A binder for this site on the MIP18 family-like domain-containing protein has to satisfy three kinds of chemistry at once: an acidic stretch, a patch of aromatic and aliphatic side chains, and a region rich in arginine. It must cover the nonpolar surface without stranding the neighboring charges away from water or a partner.

Target sequence: MLGFNKKEPEPTLDEQIIVALKTVQDPELGVNVWDLGLIYQIKIPASRFVVIDMTLTSPGCPAAGILPGQVARAAKAVPGVAGVSLNLVWDPPWSAARVSREGRWLMNYGR

Starting nanobody sequence: QVQLVESGGGVVQTGDSLMLSCTVSGHAFGTYSGGWFRQTPRKQREFVAAISLSGSRTIYGNSVKGRFTVSRDNAKNMVYLRMNSLKPEDTAVYFCAVDLGLPRVGRNPEDYDYWGQGTQVTVSS

In silico complex, binder last:
Amino acid sequence: MLGFNKKEPEPTLDEQIIVALKTVQDPELGVNVWDLGLIYQIKIPASRFVVIDMTLTSPGCPAAGILPGQVARAAKAVPGVAGVSLNLVWDPPWSAARVSREGRWLMNYGR
Amino acid sequence: QVQLVESGGGVVQTGDSLMLSCTVSGHAFGTYSGGWFRQTPRKQREFVAAISLSGSRTIYGNSVKGRFTVSRDNAKNMVYLRMNSLKPEDTAVYFCAVDLGLPRVGRNPEDYDYWGQGTQVTVSS
Repeated sequence: MLGFNKKEPEPTLDEQIIVALKTVQDPELGVNVWDLGLIYQIKIPASRFVVIDMTLTSPGCPAAGILPGQVARAAKAVPGVAGVSLNLVWDPPWSAARVSREGRWLMNYGR
Repeated sequence: QVQLVESGGGVVQTGDSLMLSCTVSGHAFGTYSGGWFRQTPRKQREFVAAISLSGSRTIYGNSVKGRFTVSRDNAKNMVYLRMNSLKPEDTAVYFCAVDLGLPRVGRNPEDYDYWGQGTQVTVSS
């Protein structure tokens, strides 16, 4: 069953954060950061001060100066998030193997 | 480059408990949803349980609800299935599955891109 309006339970905080991250586009590939597999970890402790580890498709990516801030702002905007600590990490290096099924479709057919 | 290996299967008696483990390796860590399915000969793969990336959401198939518990340890990159009050009807090959893109847990095999090879659980009368 698809459809939020039927018997589907209310989204959890991690589900809401993922939806928010899907609004943040990698400007090089035109695919959102979640479906590209750029998000390595989301921790949601009881304090709701969320920790996000993320990477970029390459160390020389021009988005390095702006994309982490966009991710942090998108996550922070989710109701129930008290704060966001964002870590840019490089190990392991990103690989196309992390791209989701939806990400692979988006890369082929648009933004 | 996502690999799943199930362990912990075996032969047990009716009423026993058993814990299955799924070791997730390769490029899947921290941000995947996990699921457990089972299959007997001549039947389609049956949904058993699923867990979200944080563990905040778990769902169960009707035949196992109240008896089985799915959990995960993201530090060890593992997903678990504790099976209590086992019955002969629970005899099956149990498969671990993960998906990197699901914002919610899924009940359908088609929701999951990566699968283990399975572990046999046999429950004797």

With each chain numbered sequentially, the nanobody's CDR2 meets the target's acidic Asp14 and Glu15, CDR1 lies across target Trp34 and Tyr40, and CDR3 reaches from the acidic stretch to target Arg98 and Arg101. However believable they look, the structures and binding effects described here are all computed, and none has been measured. Each variant mutates the template, meaning the best nanobody so far, and is compared with it.

The first variant has glutamate in place of Ser56, a CDR2 residue that rests against target Thr12 and hydrogen-bonds to target Asp14. It scores below the template. No reliable pose emerges, but replacing a hydroxyl with a carboxylate beside an aspartate plausibly introduces repulsion.

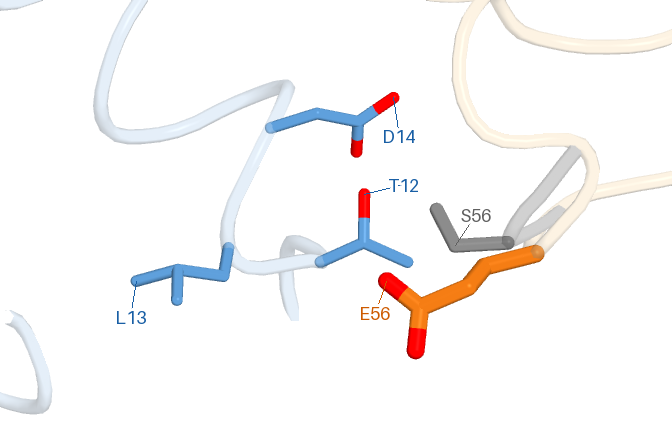
Glutamate (orange) in place of Ser56 (gray), with target Thr12, Leu13 and Asp14 in blue. In every panel, a dashed line is a polar contact in that particular model; the text counts only contacts that most of the models share.

Next come aspartate in place of Phe29 and tryptophan in place of Asp113. The phenylalanine lies against target Tyr40 and Pro92, while Asp113 forms salt bridges with target Arg101 and Arg104. The predicted effect is strongly negative, and the binding geometry is uncertain. Losing either the aromatic packing or the charge pairing could be responsible.

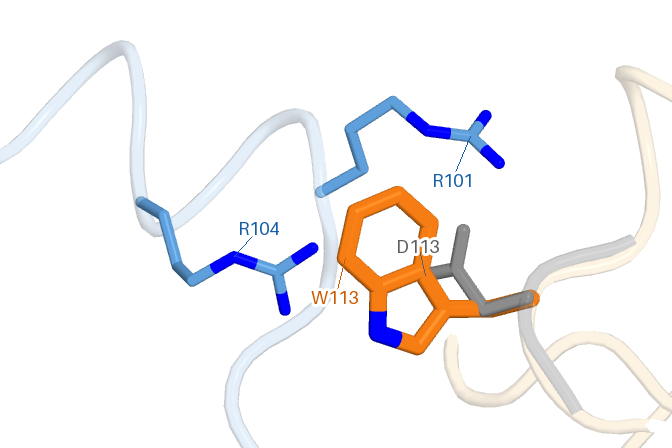
Tryptophan in place of Asp113, laid onto the template's pose beside target Arg101 and Arg104.

Proline in place of Leu53 is paired with isoleucine in place of Leu100. The former leucine touches target Ile18 and Trp34, the latter target Arg98. This variant scores far below the template and cannot be placed with confidence. Proline may distort CDR2, or isoleucine's branch near the backbone may crowd CDR3.

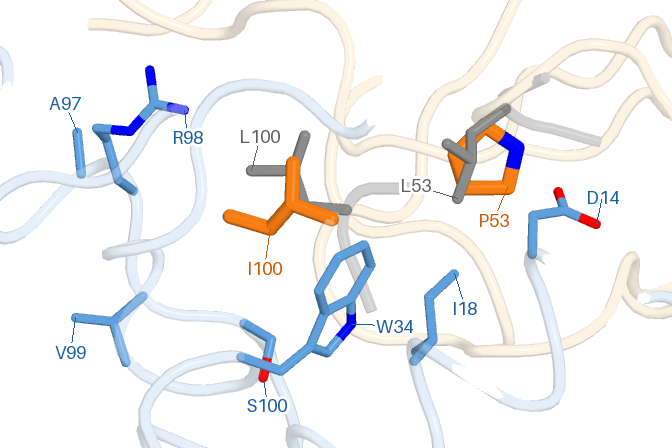
Proline in place of Leu53 and isoleucine in place of Leu100, with target Ile18, Trp34 and Arg98.

Another variant puts phenylalanine in place of Arg57 and glutamine in place of Tyr112. The CDR2 arginine lies along target Pro9 and Thr12, bonds to the target's Glu10 backbone and pairs with its Glu15; the tyrosine only grazes target Arg101. The result falls far below the template, with no dependable pose. Losing arginine's polar contacts is a reasonable explanation, though the mutations are not separated.

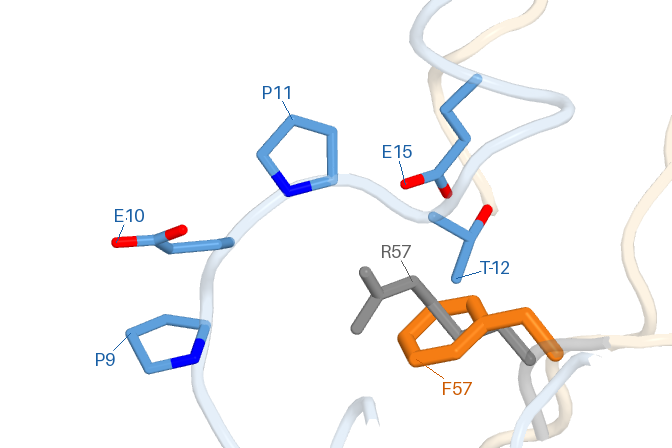
Phenylalanine in place of Arg57, near target Pro9, Glu10, Thr12 and Glu15.

In CDR1, isoleucine in place of Thr31 changes a residue that nestles among target Trp34, Ile39 and Tyr40 and hydrogen-bonds to target Arg98. The predicted effect is negative. The new contacts are uncertain, but both side chains are beta-branched, which suggests that threonine's hydroxyl or smaller size matters.

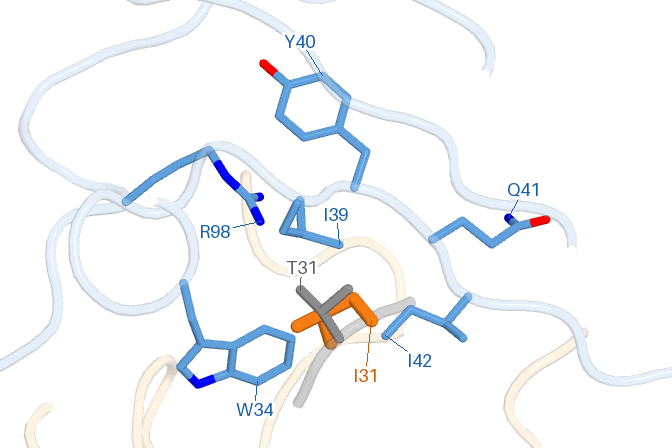
Isoleucine in place of Thr31, among target Trp34, Ile39, Tyr40 and Arg98.

In CDR3, serine in place of the binder's Arg104 removes a side chain that forms a salt bridge with target Glu8 and leans on target Glu15. This variant scores far above the template and replaces it. Serine hydrogen-bonds to that same Glu15, and binder Leu100 gains contact with target Ser100. A short donor may cost less to hold still than a long arginine reaching toward the target's probably mobile N-terminal segment.

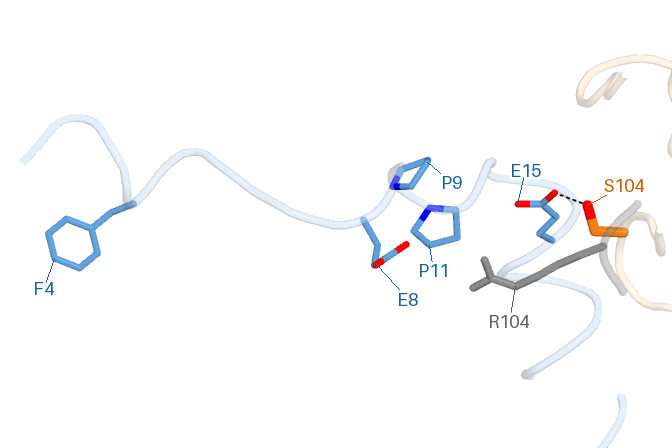
Serine in place of binder Arg104, with target Glu8, Pro9 and Glu15.

The new template receives isoleucine in place of Thr31 and arginine in place of Leu100. Here the threonine bonds to the target's Ile39 backbone as well as its Arg98, and the leucine sits against target Arg98 and Ser100. A large negative effect is predicted. Isoleucine merely brushes target Tyr40, while the new arginine lies against target Arg98, so lost hydrogen bonds and charge repulsion may both contribute.

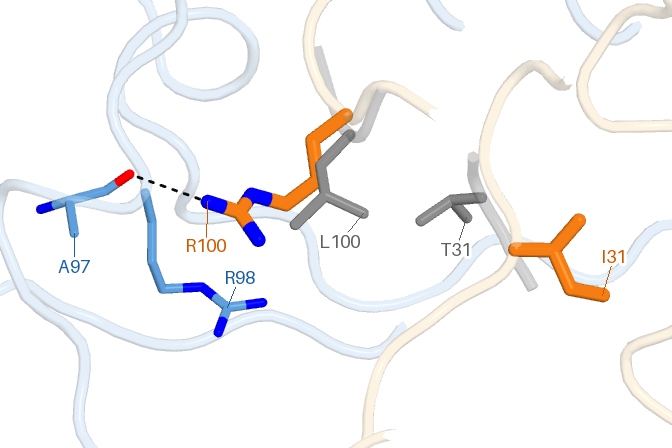
Isoleucine in place of Thr31 and arginine in place of Leu100, with the old binder laid onto the new pose near target Ala97 and Arg98.

Glycine in place of Arg57 removes the side chain that bonds to the target's Glu10 backbone and pairs with its Glu15. The variant scores far below the template, and its pose is unresolved. This single mutation shows that the arginine matters to the prediction, probably through charge pairing, although glycine may also loosen the loop.

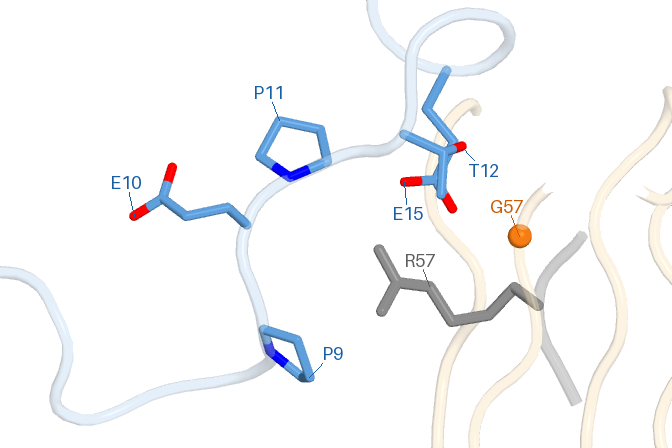
Glycine in place of Arg57, beside target Glu10, Thr12 and Glu15.

Isoleucine in place of Thr31 now accompanies glycine in place of Leu102. The threonine bonds to target Ile39 and Arg98, whereas the CDR3 leucine hardly reaches target Trp34. The predicted effect is strongly negative. Isoleucine contacts target Trp34, Tyr40, Gln41 and Ile42 without hydrogen bonding, while the backbones of binder Leu100 and Gly101 gain bonds to target Trp34 and Lys22, respectively. These gains apparently fail to offset the losses, which include binder Leu53's contact with target Ile18.

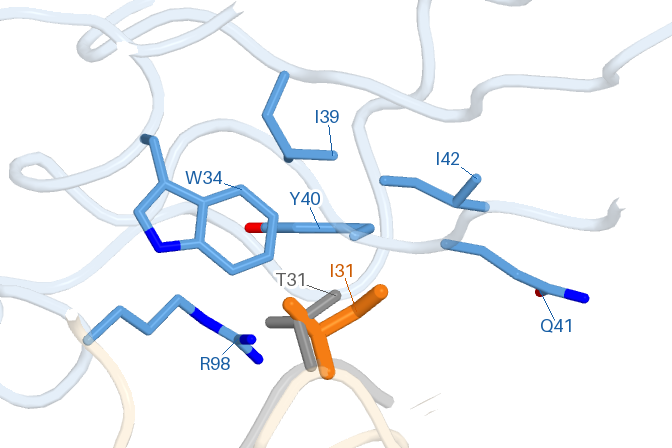
Isoleucine in place of Thr31, with target Trp34, Tyr40, Gln41 and Ile42.

Combining isoleucine in place of Thr31 with glutamate in place of Ser56 removes hydroxyls from CDR1 and CDR2. In the template, threonine bonds to target Ile39 and Arg98, and serine to target Thr12 and Asp14. The pair scores far below the template. Both replacements still touch the target, but those bonds vanish and glutamate sits near the aspartate's negative charge. Packing seems an insufficient substitute here.

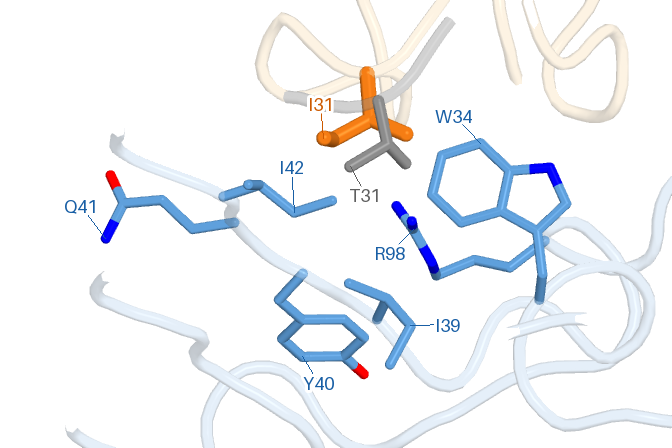
Isoleucine in place of Thr31, near target Trp34, Tyr40, Gln41 and Arg98.

Glutamate in place of Ser56 is then joined by arginine in place of Leu100, altering the serine bonded to target Thr12 and Asp14 and the leucine beside target Arg98 and Ser100. The predicted effect is large and negative. Glutamate again approaches target Asp14, while the arginine bonds to target Trp34 and Arg98. Binder Phe29 loses target Tyr40 and Pro92, suggesting that the disturbance spreads to CDR1.

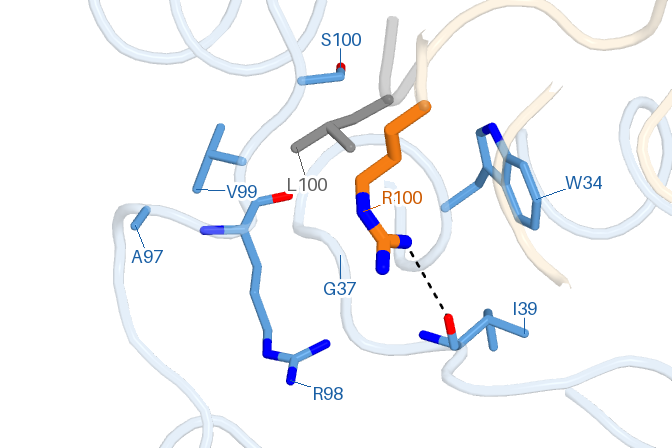
Arginine in place of Leu100, with target Trp34, Gly37 and Arg98.

Within CDR3, arginine in place of Leu100 comes with glycine in place of Leu102. The first leucine contacts target Arg98 and Ser100, and the second skims target Trp34. This variant lands far below the template. Arginine settles against that tryptophan and bonds to its backbone, but binder His27 loses its bond to target Arg98 and binder Phe29 leaves target Tyr40. Rearranging CDR3 may again come at CDR1's expense.

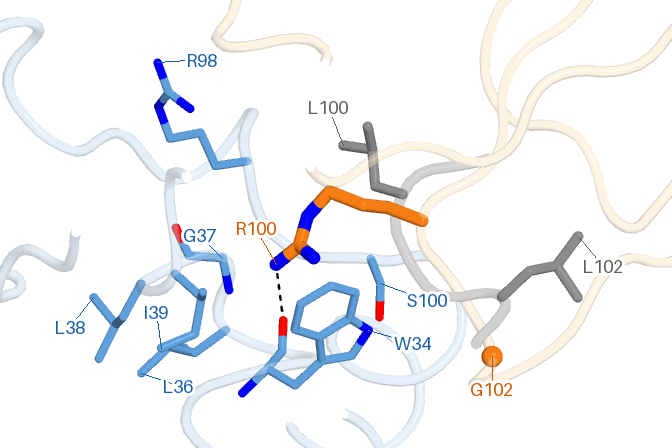
Arginine in place of Leu100 and glycine in place of Leu102, near target Trp34, Arg98 and Ser100.

Arginine in place of Leu100, with no other mutation, isolates the position that rests on target Arg98 and Ser100. Its predicted effect is strongly negative. The arginine bonds to the target backbone at Ala97 and Arg98 but sits close to the latter's positive charge, and binder His27 and Phe29 again lose template contacts. Arginine alone is therefore enough to do harm, perhaps through both length and charge.

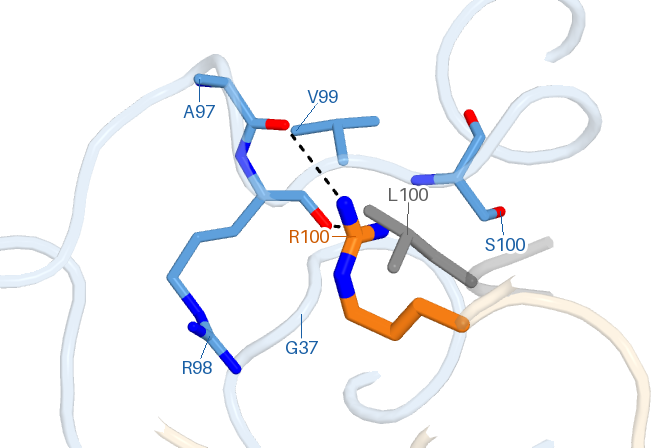
Arginine in place of Leu100, beside target Ala97, Arg98 and Ser100.

Glutamate in place of Ser56 is next combined with glycine in place of Leu102. The serine bonds to target Thr12 and Asp14, and the leucine makes only glancing contact with target Trp34. The variant scores above the template, so both mutations are carried forward alongside Ser104. Glutamate touches target Thr12 and remains near target Asp14, and the binder's Asp99 and Asp113 lose salt bridges to target Arg101. However, binder Leu100 and Gly101 gain backbone bonds to target Trp34 and Lys22. Glycine may let CDR3 settle closer, though without a variant carrying it alone, the credit belongs to the pair.

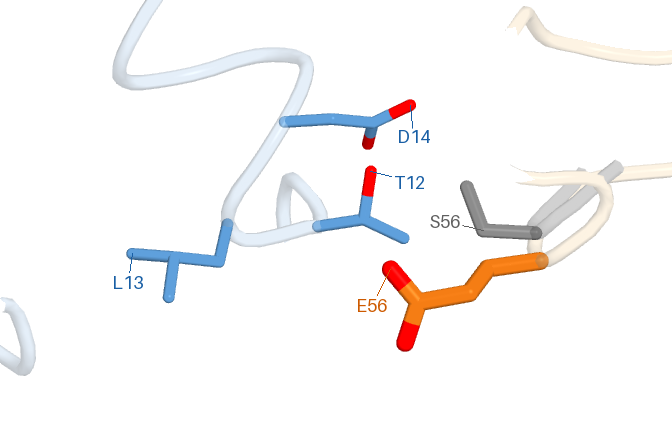
Glutamate in place of Ser56, with target Thr12, Leu13 and Asp14.

On this template, isoleucine in place of Thr31 alters a residue that touches target Trp34, Tyr40 and Gln41 and bonds to target Ile39 and Arg98. A strongly negative effect is predicted. Isoleucine keeps much of the packing but none of the hydrogen bonding, and binder Leu53 and Ser104 lose target Ile18 and Glu15, respectively. Threonine may thus help seat the whole interface.

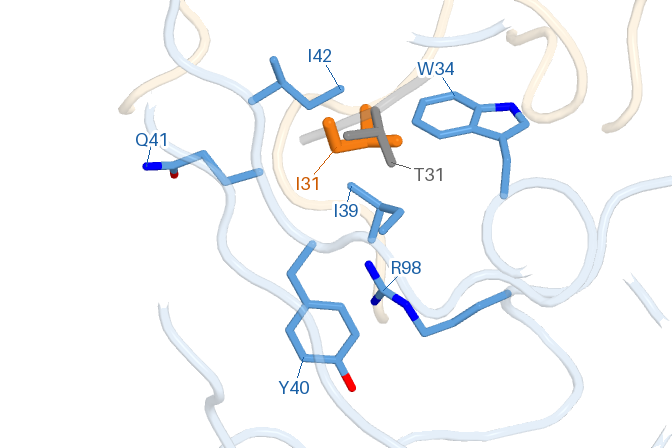
Isoleucine in place of Thr31, beside target Trp34, Ile39, Gln41 and Arg98.

Arginine in place of Leu100 and arginine in place of Ser104 together add positive charge to CDR3. The leucine contacts target Trp34, Arg98 and Ser100, and the serine bonds to target Glu15. This variant scores below the template. Binder Arg104 forms a salt bridge with that glutamate, but binder Arg100 lies near target Arg98, and CDR1 loses contacts. The new polar interactions apparently do not repay these costs.

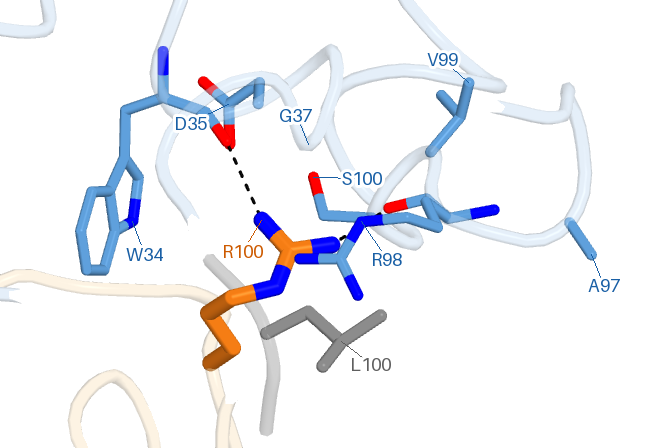
Arginine in place of Leu100, among target Trp34, Arg98 and Ser100.

Alanine in place of the binder's Gly34 adds a methyl group at a CDR1 position with no persistent target contact. The predicted effect is strongly negative. Alanine makes no lasting contact either, yet binder His27 loses target Ser95 and binder Ser104 loses target Glu15. Local contacts do not explain this; the methyl might disturb the nanobody's own packing.

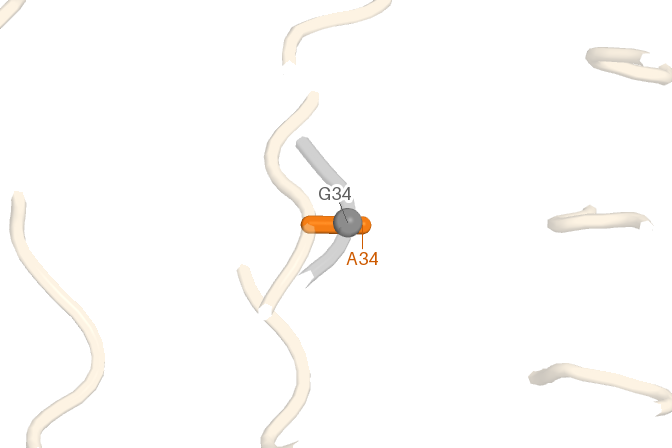
Alanine in place of binder Gly34, with no target residue close enough to draw.

Valine in place of Leu100 is tried with glutamate in place of Asp111. The leucine lies on target Arg98 and Ser100 and bonds through its backbone to target Trp34, while the aspartate scarcely meets target Arg101. The variant scores far below the template and yields no trustworthy pose. Valine, like isoleucine, branches near the backbone and may fit poorly, but neither is tested alone at this position.

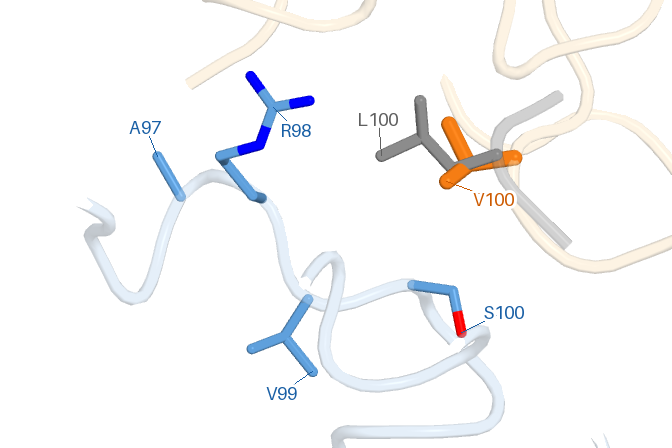
Valine in place of Leu100, near target Ala97, Arg98, Val99 and Ser100.

The best design overall has glutamate in place of Ser56, glycine in place of Leu102 and serine in place of Arg104. It scores far above the starting nanobody, and its interface is predicted with confidence.

Final sequence: QVQLVESGGGVVQTGDSLMLSCTVSGHAFGTYSGGWFRQTPRKQREFVAAISLSGERTIYGNSVKGRFTVSRDNAKNMVYLRMNSLKPEDTAVYFCAVDLGGPSVGRNPEDYDYWGQGTQVTVSS

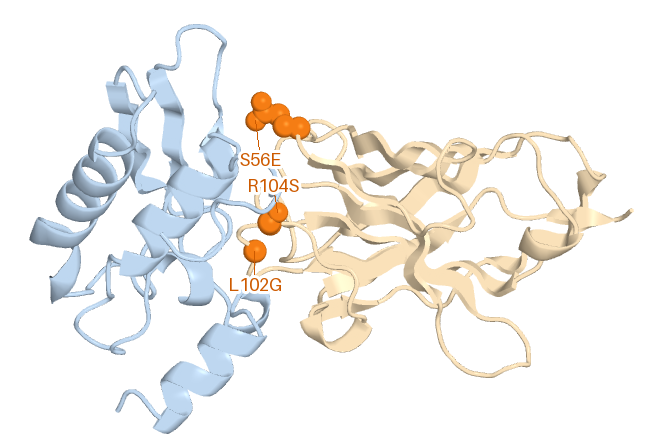
The final complex, with the target pale blue, the binder pale orange and the side chains that differ from the start as orange spheres.

For this target, the predictions favor a small hydroxyl-bearing side chain at binder position 31, where threonine fits against target Trp34 and Tyr40 while bonding to target Ile39 and Arg98. Around it, the best design keeps aromatic Phe29 on target Tyr40 and Pro92, nonpolar Leu53 on target Ile18 and Trp34, and His27 and Leu100 against target Arg98. Facing target Glu15, the preferred binder residues are a positive arginine at 57 and a short, polar serine at 104. Glycine at 102 with glutamate at 56 is favored as a pair, accompanied by CDR3 backbone bonds to target Lys22 and Trp34.

The predictions argue against isoleucine at binder position 31, arginine at 100, removing the side chain at 57, adding even a methyl at 34, and glutamate at 56 without glycine at 102. Mutations at 29, 53 and 111 to 113, and beta-branched residues at 100, score poorly in pairs, so their individual costs remain uncertain. Above all, the favored designs gain contacts in CDR3 while leaving CDR1 seated on the target's aromatic patch.